The surface this nanobody covers on its target, a ferrous iron transporter FeoA-like domain-containing protein from unclassified Candidatus Epulonipiscium, consists of an exposed strand edge, a greasy helical patch beside it and a glycine-rich loop nearby. All structures and outcomes here come from a prediction model, not from measurement, and real binding may differ.

Target sequence: MLYDVPDNQVYRIIAAPNVALLNAIGIFKGQEVLKKATYKHGGPVLVEIESREVAIGKDFATQITVEKSN

Starting nanobody: QVQLQESGGGLVQAGDSLRLSCAASGRTSSISLMGWFRQAPGKEREFVAASQLGETYRDSVKGRFTISRNNAKNTVYLQMNSLKPEDTAVYYCVAADKIIIDPNWDPEVLDYWGQGTQVTVSS

Here is the predicted structure of the unmutated complex.
């Protein structure tokens, strides 16, 4: 899951919730994301998608399945 | 690198309206989100409203408050209608260089904070 994987690596999204807001920012199957950081105390994860930074809450980040890219 | 300046706070009576404004200056080209948090005495800062891909509101203000934004002026507004005593707080303008998808609205994800403007709603 995107929440559980190491920071500072690129991942490819295998599955994500079908939520319009996630789709609008580029969170869908096949998209690559750079996981940059995880905020403290069960906070959001910070990712970069197509040169945009996005903070994704833990609840969503635990529902996004990823695989390491390369 | 970004400064936020709020204005429009004041003392009003329950049922009144106020309009808050916040102007951003400095390196504003990377700002994705502008919005508002508030802090009542003795309480933690809480999310009020944000404008990024769309508008998001705290449930208790939905239908009463309206966020709007003028990107050409790097300015965000909060129209507050039907004010209640429980809306009394210091209102902070906030901004971020990122999109935020977090129902909990952790204050740590916000990159820039204004000094705050006092809104007092008397009964």

Residues are numbered sequentially along each chain, not by an antibody scheme. At the start, the binder's CDR3 lies along the target's strand, with Ile99 and Ile101 making backbone hydrogen bonds to target Glu53, Ala55 and Gly57. Every swap is in the binder, and each step is compared with the parent sequence, the best design up to that point.

## Step 1: positions 99 and 109

With arginine in place of Ile99 and isoleucine in place of Val109, predicted binding is greatly reduced. The model cannot place the binder reliably. Ile99 rests on target Ile25 and Val54, a nonpolar spot that may suit a charge poorly, but either swap could be responsible.

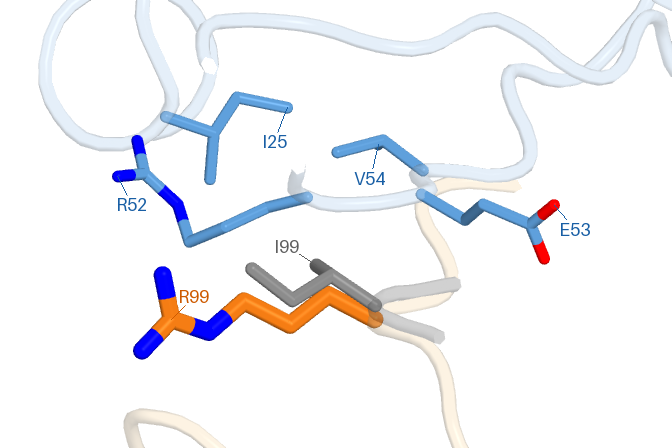
Arginine in place of Ile99 near target Ile25, Arg52, Glu53 and Val54, with the old side chain gray, the new one orange and the target blue. Only one of the repeated predictions is pictured each time, with dashes for its possible hydrogen bonds; the discussion ignores those that don't recur across predictions.

## Step 2: position 109

Proline in place of Val109 makes a much better predicted binder. Proline keeps valine's contacts with target Tyr39 and Pro44 and adds Ala55, although binder Lys98 loses Ala55 and Ile99 loses Ile25. Its compact ring probably fits well against the two target rings while stiffening CDR3. This becomes the parent sequence.

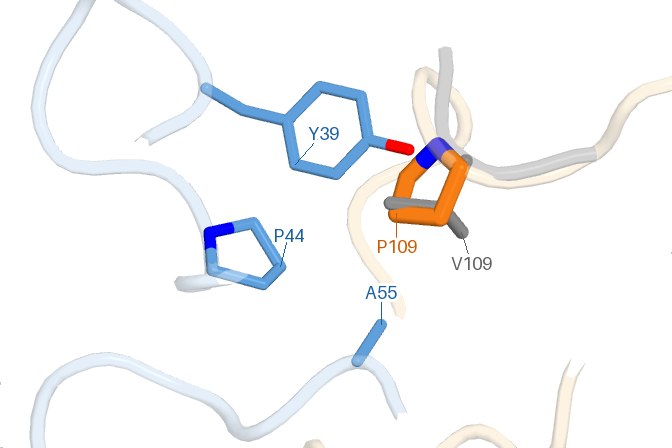
Proline in place of Val109, with target Tyr39, Pro44 and Ala55.

## Step 3: positions 103 and 109

Isoleucine in place of Pro103, together with arginine in place of Pro109, is predicted to be very damaging. No dependable complex emerges. In the parent sequence, Pro103 lies against target Phe60 and Pro109 against Tyr39, Pro44 and Ala55. Removing both rings may loosen the loop, though their separate effects are unknown.

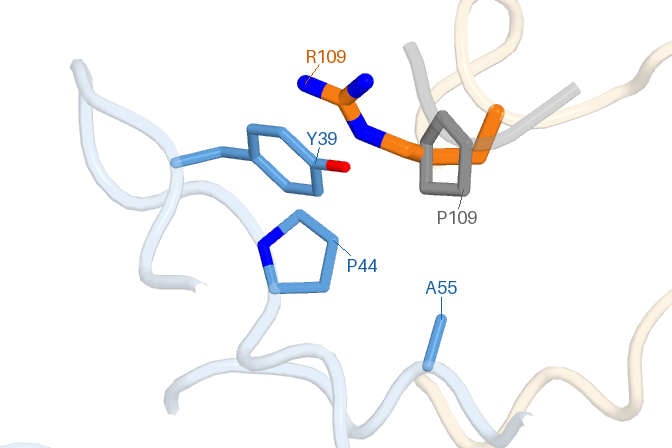
Arginine in place of Pro109, with target Tyr39, Pro44 and Ala55.

## Step 4: positions 56 and 106

Glutamate in place of Thr56 and tyrosine in place of Asp106 improve predicted binding. Where aspartate meets only target Pro44, tyrosine also covers Gly42 and Gly43 and hydrogen-bonds to the backbone of His41 and Gly42. Glycines leave backbone exposed, which plausibly suits a flat ring with a polar tip. Binder Glu56, in CDR2, just grazes target Leu21, and Pro109 slips off Ala55. Neither swap is tested alone, and both are carried forward.

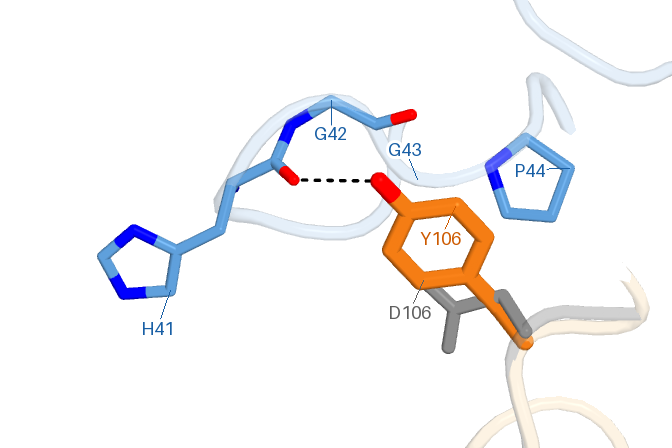
Tyrosine in place of Asp106, with target His41, Gly42, Gly43 and Pro44.

## Step 5: positions 102 and 103

The nanobody is far less likely to bind, by the model, with isoleucine in place of Asp102 and leucine in place of Pro103. The original residues touch target Gly57 and Phe60 respectively, while the variant has no trustworthy placement. Losing a charge and a rigid ring together may disturb this bend of CDR3.

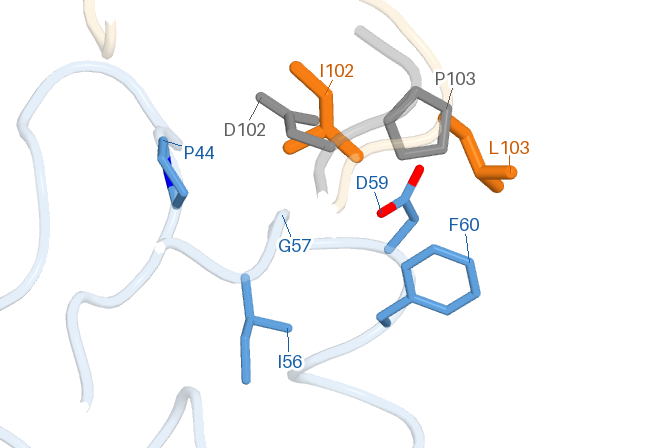
Isoleucine in place of Asp102 and leucine in place of Pro103, with target Pro44, Ile56, Gly57, Asp59 and Phe60.

## Step 6: position 102

Leucine in place of Asp102, on its own, sharply reduces predicted binding. Again the model finds no convincing arrangement, so a swap here can undo the complex even with Pro103 intact. Aspartate's modest contact with target Gly57 hardly explains this; its short polar side chain may help shape the loop.

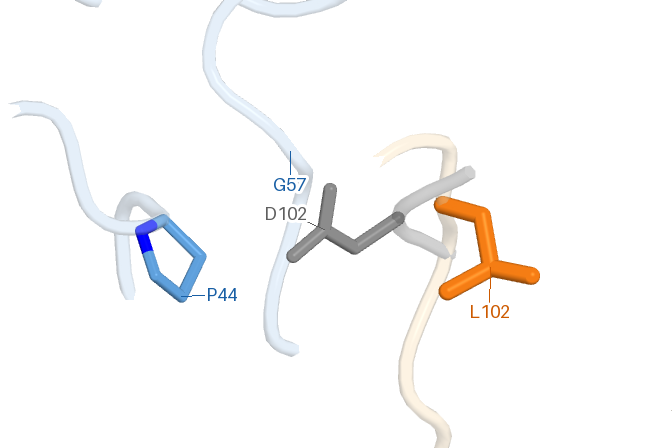
Leucine in place of Asp102, with target Pro44 and Gly57.

## Step 7: positions 101 and 102

Tyrosine in place of Ile101 plus glutamate in place of Asp102 gives a much poorer predicted binder. Tyrosine retains the backbone bonds and target Leu21, Leu22 and Phe60, but loses Ile25 and Val54. Glutamate adds target Pro44, while binder Ile99 comes away from Val54 and Pro103 from Phe60. The aromatic ring may fit the hydrophobic patch badly, but glutamate could share the blame.

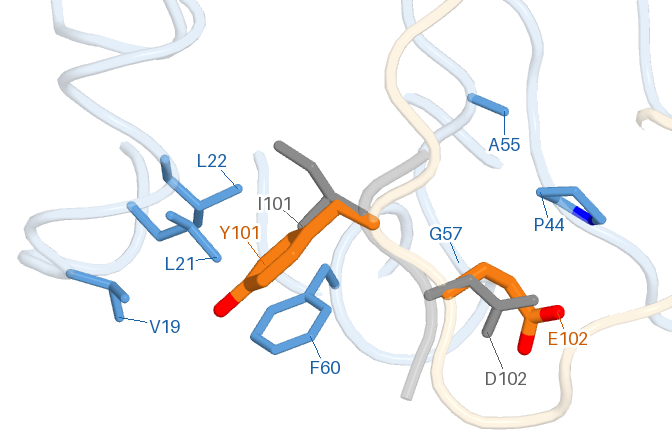
Tyrosine in place of Ile101 and glutamate in place of Asp102, with target Val19, Leu21, Leu22, Pro44, Ala55, Gly57 and Phe60.

## Step 8: position 108

Predicted binding is reduced by valine in place of Glu108. Both residues lean on target Tyr39. Binder Pro109 regains Ala55, but Tyr106 loses its hydrogen bond to target Gly42. Valine's branching close to the backbone might shift the loop, though the contacts leave the cause uncertain.

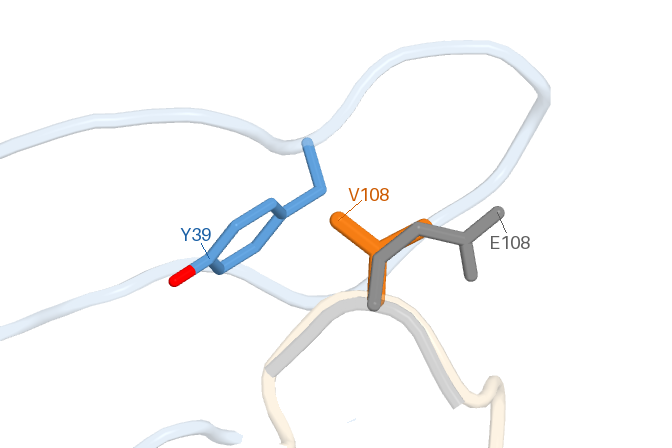
Valine in place of Glu108, with target Tyr39.

## Step 9: position 99

Valine in place of Ile99 is predicted to be tolerated, with no clear gain. The shorter side chain still reaches target Ile25 and Val54, and the backbone bonds to Glu53 and Ala55 persist. Isoleucine's extra carbon appears to contribute little. The parent sequence keeps Ile99.

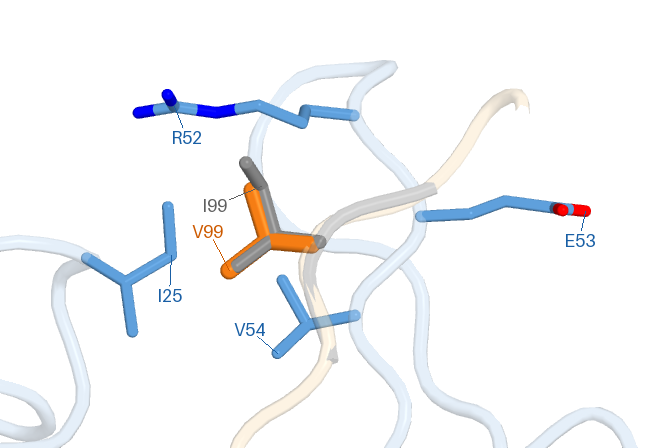
Valine in place of Ile99, with target Ile25, Arg52, Glu53 and Val54.

## Step 10: position 109

Glycine in place of Pro109 is predicted to be severely damaging. Glycine loses target Pro44 and only brushes Tyr39, and binder Tyr106 parts from Gly42. New hydrogen bonds, from binder Asn104 to target Asp59 and from Tyr106 to the Lys40 backbone, do not compensate. The likely cost is lost packing and a floppier loop.

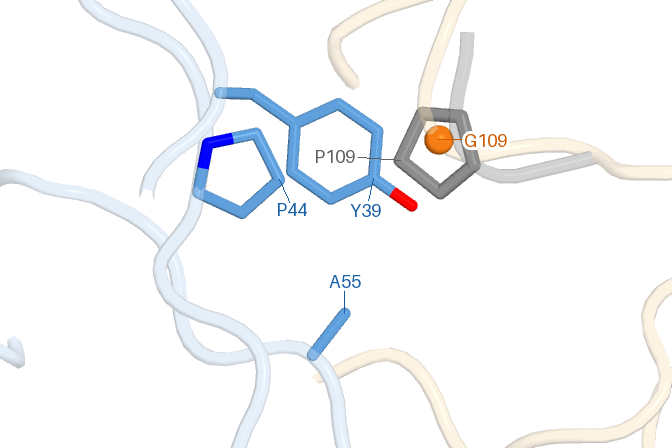
Glycine in place of Pro109, with target Tyr39, Pro44 and Ala55.

## Step 11: position 53

Methionine in place of the binder's Leu53 leaves predicted binding essentially unchanged. This CDR2 residue now extends beyond target Leu21 to Ala24 and Ile25. Either hydrophobic side chain seems to suit the helix, and the wider reach brings no evident benefit. Leucine stays.

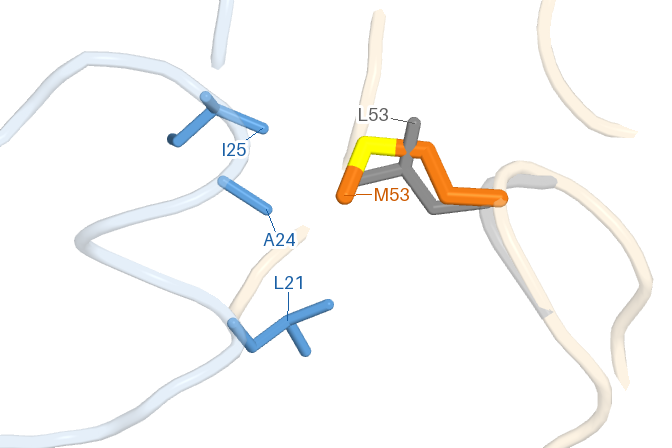
Methionine in place of Leu53, with target Leu21, Ala24 and Ile25.

## Step 12: position 106

With lysine in place of Tyr106, the design is about as likely to bind, by the model. Lysine keeps target Pro44 but gives up the glycine contacts and both hydrogen bonds, while binder Asp102 picks up Pro44 and Pro109 picks up Ala55. Tyrosine's bonds therefore look dispensable, although it remains in the parent sequence.

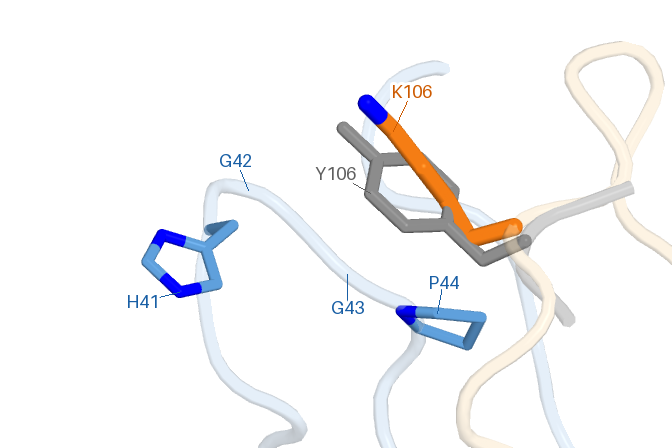
Lysine in place of Tyr106, with target His41, Gly42, Gly43 and Pro44.

## Step 13: position 109

Tryptophan in place of Pro109 yields a far poorer predicted binder. The model no longer settles on a binding geometry. The space beside target Tyr39 and Pro44 is probably too tight for so large a ring system, and proline's restraint on the backbone is gone too.

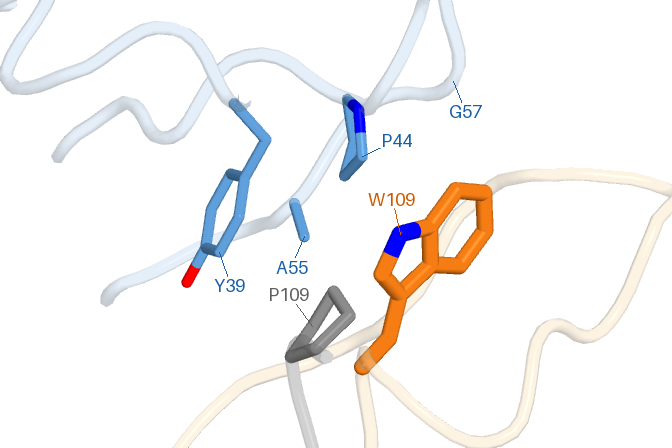
Tryptophan in place of Pro109, with target Tyr39, Pro44, Ala55 and Gly57.

## Step 14: positions 106 and 108

Arginine in place of Tyr106 and aspartate in place of Glu108 are together predicted to be tolerated, without an advantage. Arginine stays on target Pro44 and hydrogen-bonds to the backbone of Lys40, His41 and Gly42, whose carbonyls are natural partners for its tip, but it no longer lies across the glycines. Aspartate preserves the contact with target Tyr39. Neither swap is kept.

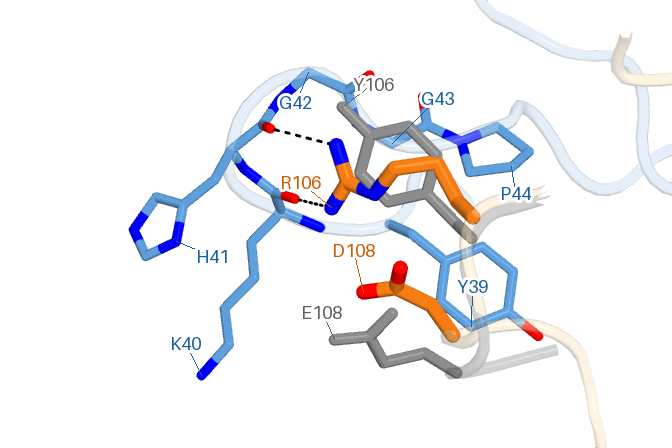
Arginine in place of Tyr106 and aspartate in place of Glu108, with target Tyr39, Lys40, His41, Gly42, Gly43 and Pro44.

## Step 15: position 99

Tyrosine in place of Ile99 is predicted to be advantageous. It keeps target Ile25, Val54 and the backbone bonds, and also reaches Arg52. Elsewhere, binder Leu53 gains Ile25 and Pro109 regains Ala55. The ring plausibly covers the nonpolar spot while lying against arginine's long side chain. Tyr99 joins the parent sequence.

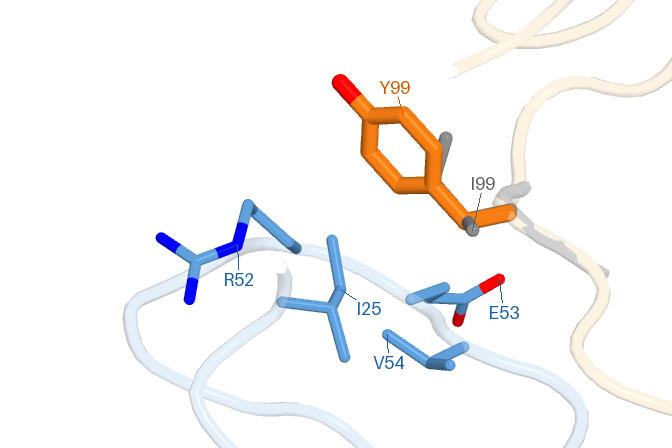
Tyrosine in place of Ile99, with target Ile25, Arg52, Glu53 and Val54.

## Step 16: position 32

Predicted binding is about the same with lysine in place of Ser32. Neither residue at this CDR1 position makes lasting contact with the target, so the added charge presumably has no partner there. Serine is retained.

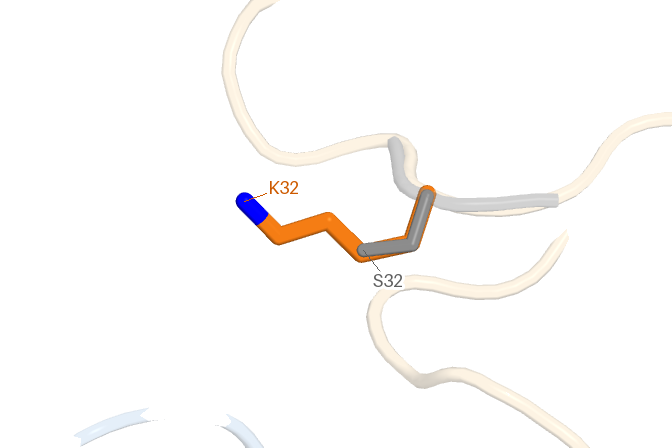
Lysine in place of Ser32, with no target residue close enough to draw.

## Step 17: position 30

Glycine in place of Ser30 makes neither a better nor a poorer predicted binder. This CDR1 position also stays clear of the target before and after, so removing its side chain costs no contact. The parent sequence stands.

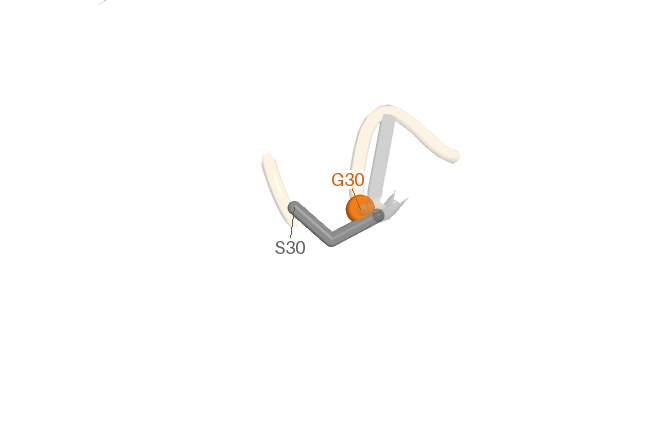
Glycine in place of Ser30, with no target residue near enough to show.

## Step 18: positions 102 and 106

Glutamate in place of Asp102, combined with glycine in place of Tyr106, strongly reduces predicted binding. Glutamate still touches target Gly57, but glycine abandons the loop from His41 to Pro44. Binder Pro109 loses Ala55, while Pro103 gains Asp59. The missing side chain is a plausible cause, yet both designs carrying Glu102 fare badly, so the blame cannot be assigned.

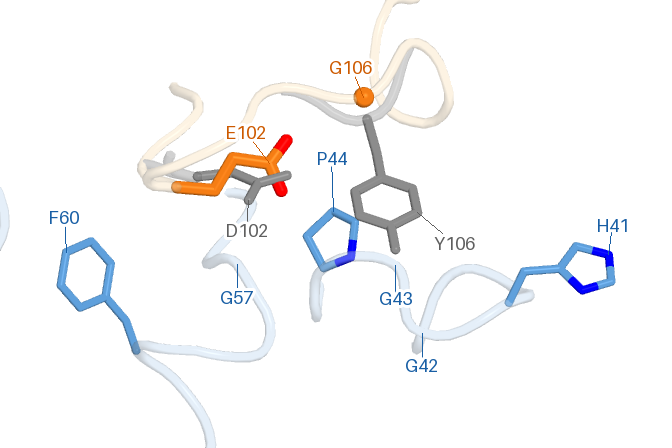
Glycine in place of Tyr106 and glutamate in place of Asp102, with target His41, Gly42, Gly43, Pro44, Gly57 and Phe60.

## Step 19: positions 32 and 108

Lysine in place of Ser32 with alanine in place of Glu108 leaves predicted binding much as it was. Lysine again stays off the target. Alanine still meets target Tyr39, although binder Tyr106 loses its bond to His41. An acid at 108 thus seems unnecessary, suggesting that valine's earlier penalty reflects shape more than lost charge. Neither swap is adopted.

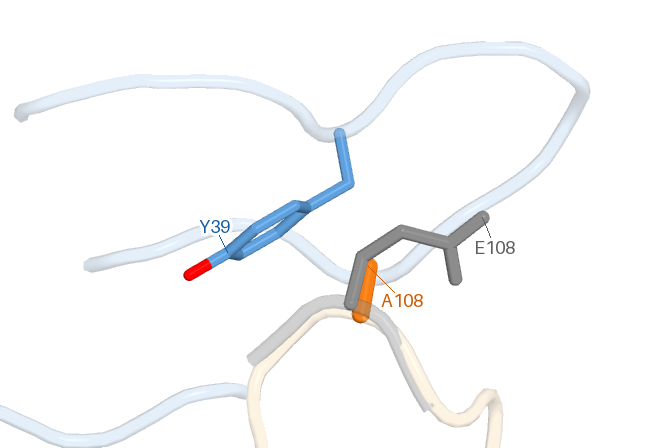
Alanine in place of Glu108, with target Tyr39.

## The resulting design

The best design is the one from step 15, carrying Glu56, Tyr99, Tyr106 and Pro109. It is a much better predicted binder than the starting nanobody, and the model is confident of its interface.

Final sequence: QVQLQESGGGLVQAGDSLRLSCAASGRTSSISLMGWFRQAPGKEREFVAASQLGEEYRDSVKGRFTISRNNAKNTVYLQMNSLKPEDTAVYYCVAADKYIIDPNWYPEPLDYWGQGTQVTVSS

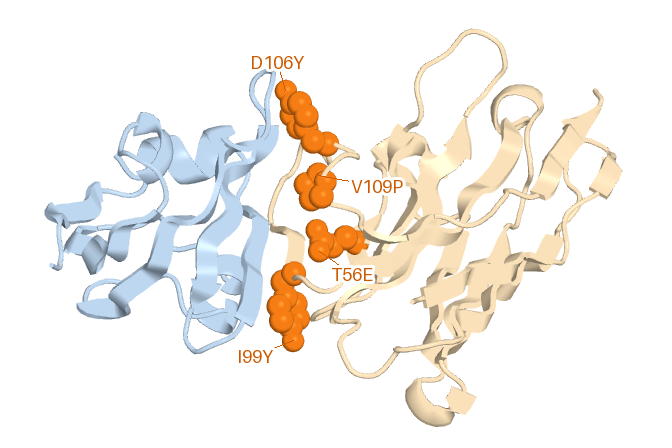
The whole final complex, with the target pale blue, the binder pale orange and side chains that differ from the start as orange spheres.

## What the target wants

The predictions favor a CDR3 that pairs its backbone with target Glu53, Ala55 and Gly57 through binder positions 99 and 101. Ile101 covers the hydrophobic patch of target Leu21, Leu22, Ile25, Val54 and Phe60, and its only replacement, part of a double swap, fares poorly. Position 99 accepts aliphatic residues but does best with tyrosine, which extends to target Arg52.

At binder position 109, the model prefers compact, rigid proline against target Tyr39 and Pro44. Position 106 accepts tyrosine, lysine or arginine, all long side chains resting on Pro44. Binder Asp102 and Pro103 are best left alone, since every design altering either does far worse, although only leucine at 102 is tested singly.

The predictions argue against glycine or tryptophan at 109, leucine at 102 and valine at 108. Arginine at 99 or 109 and glycine at 106 are suspect, but appear only in pairs. The CDR1 swaps and methionine at 53 offer no predicted gain, and extra contacts alone do not reliably make a better design.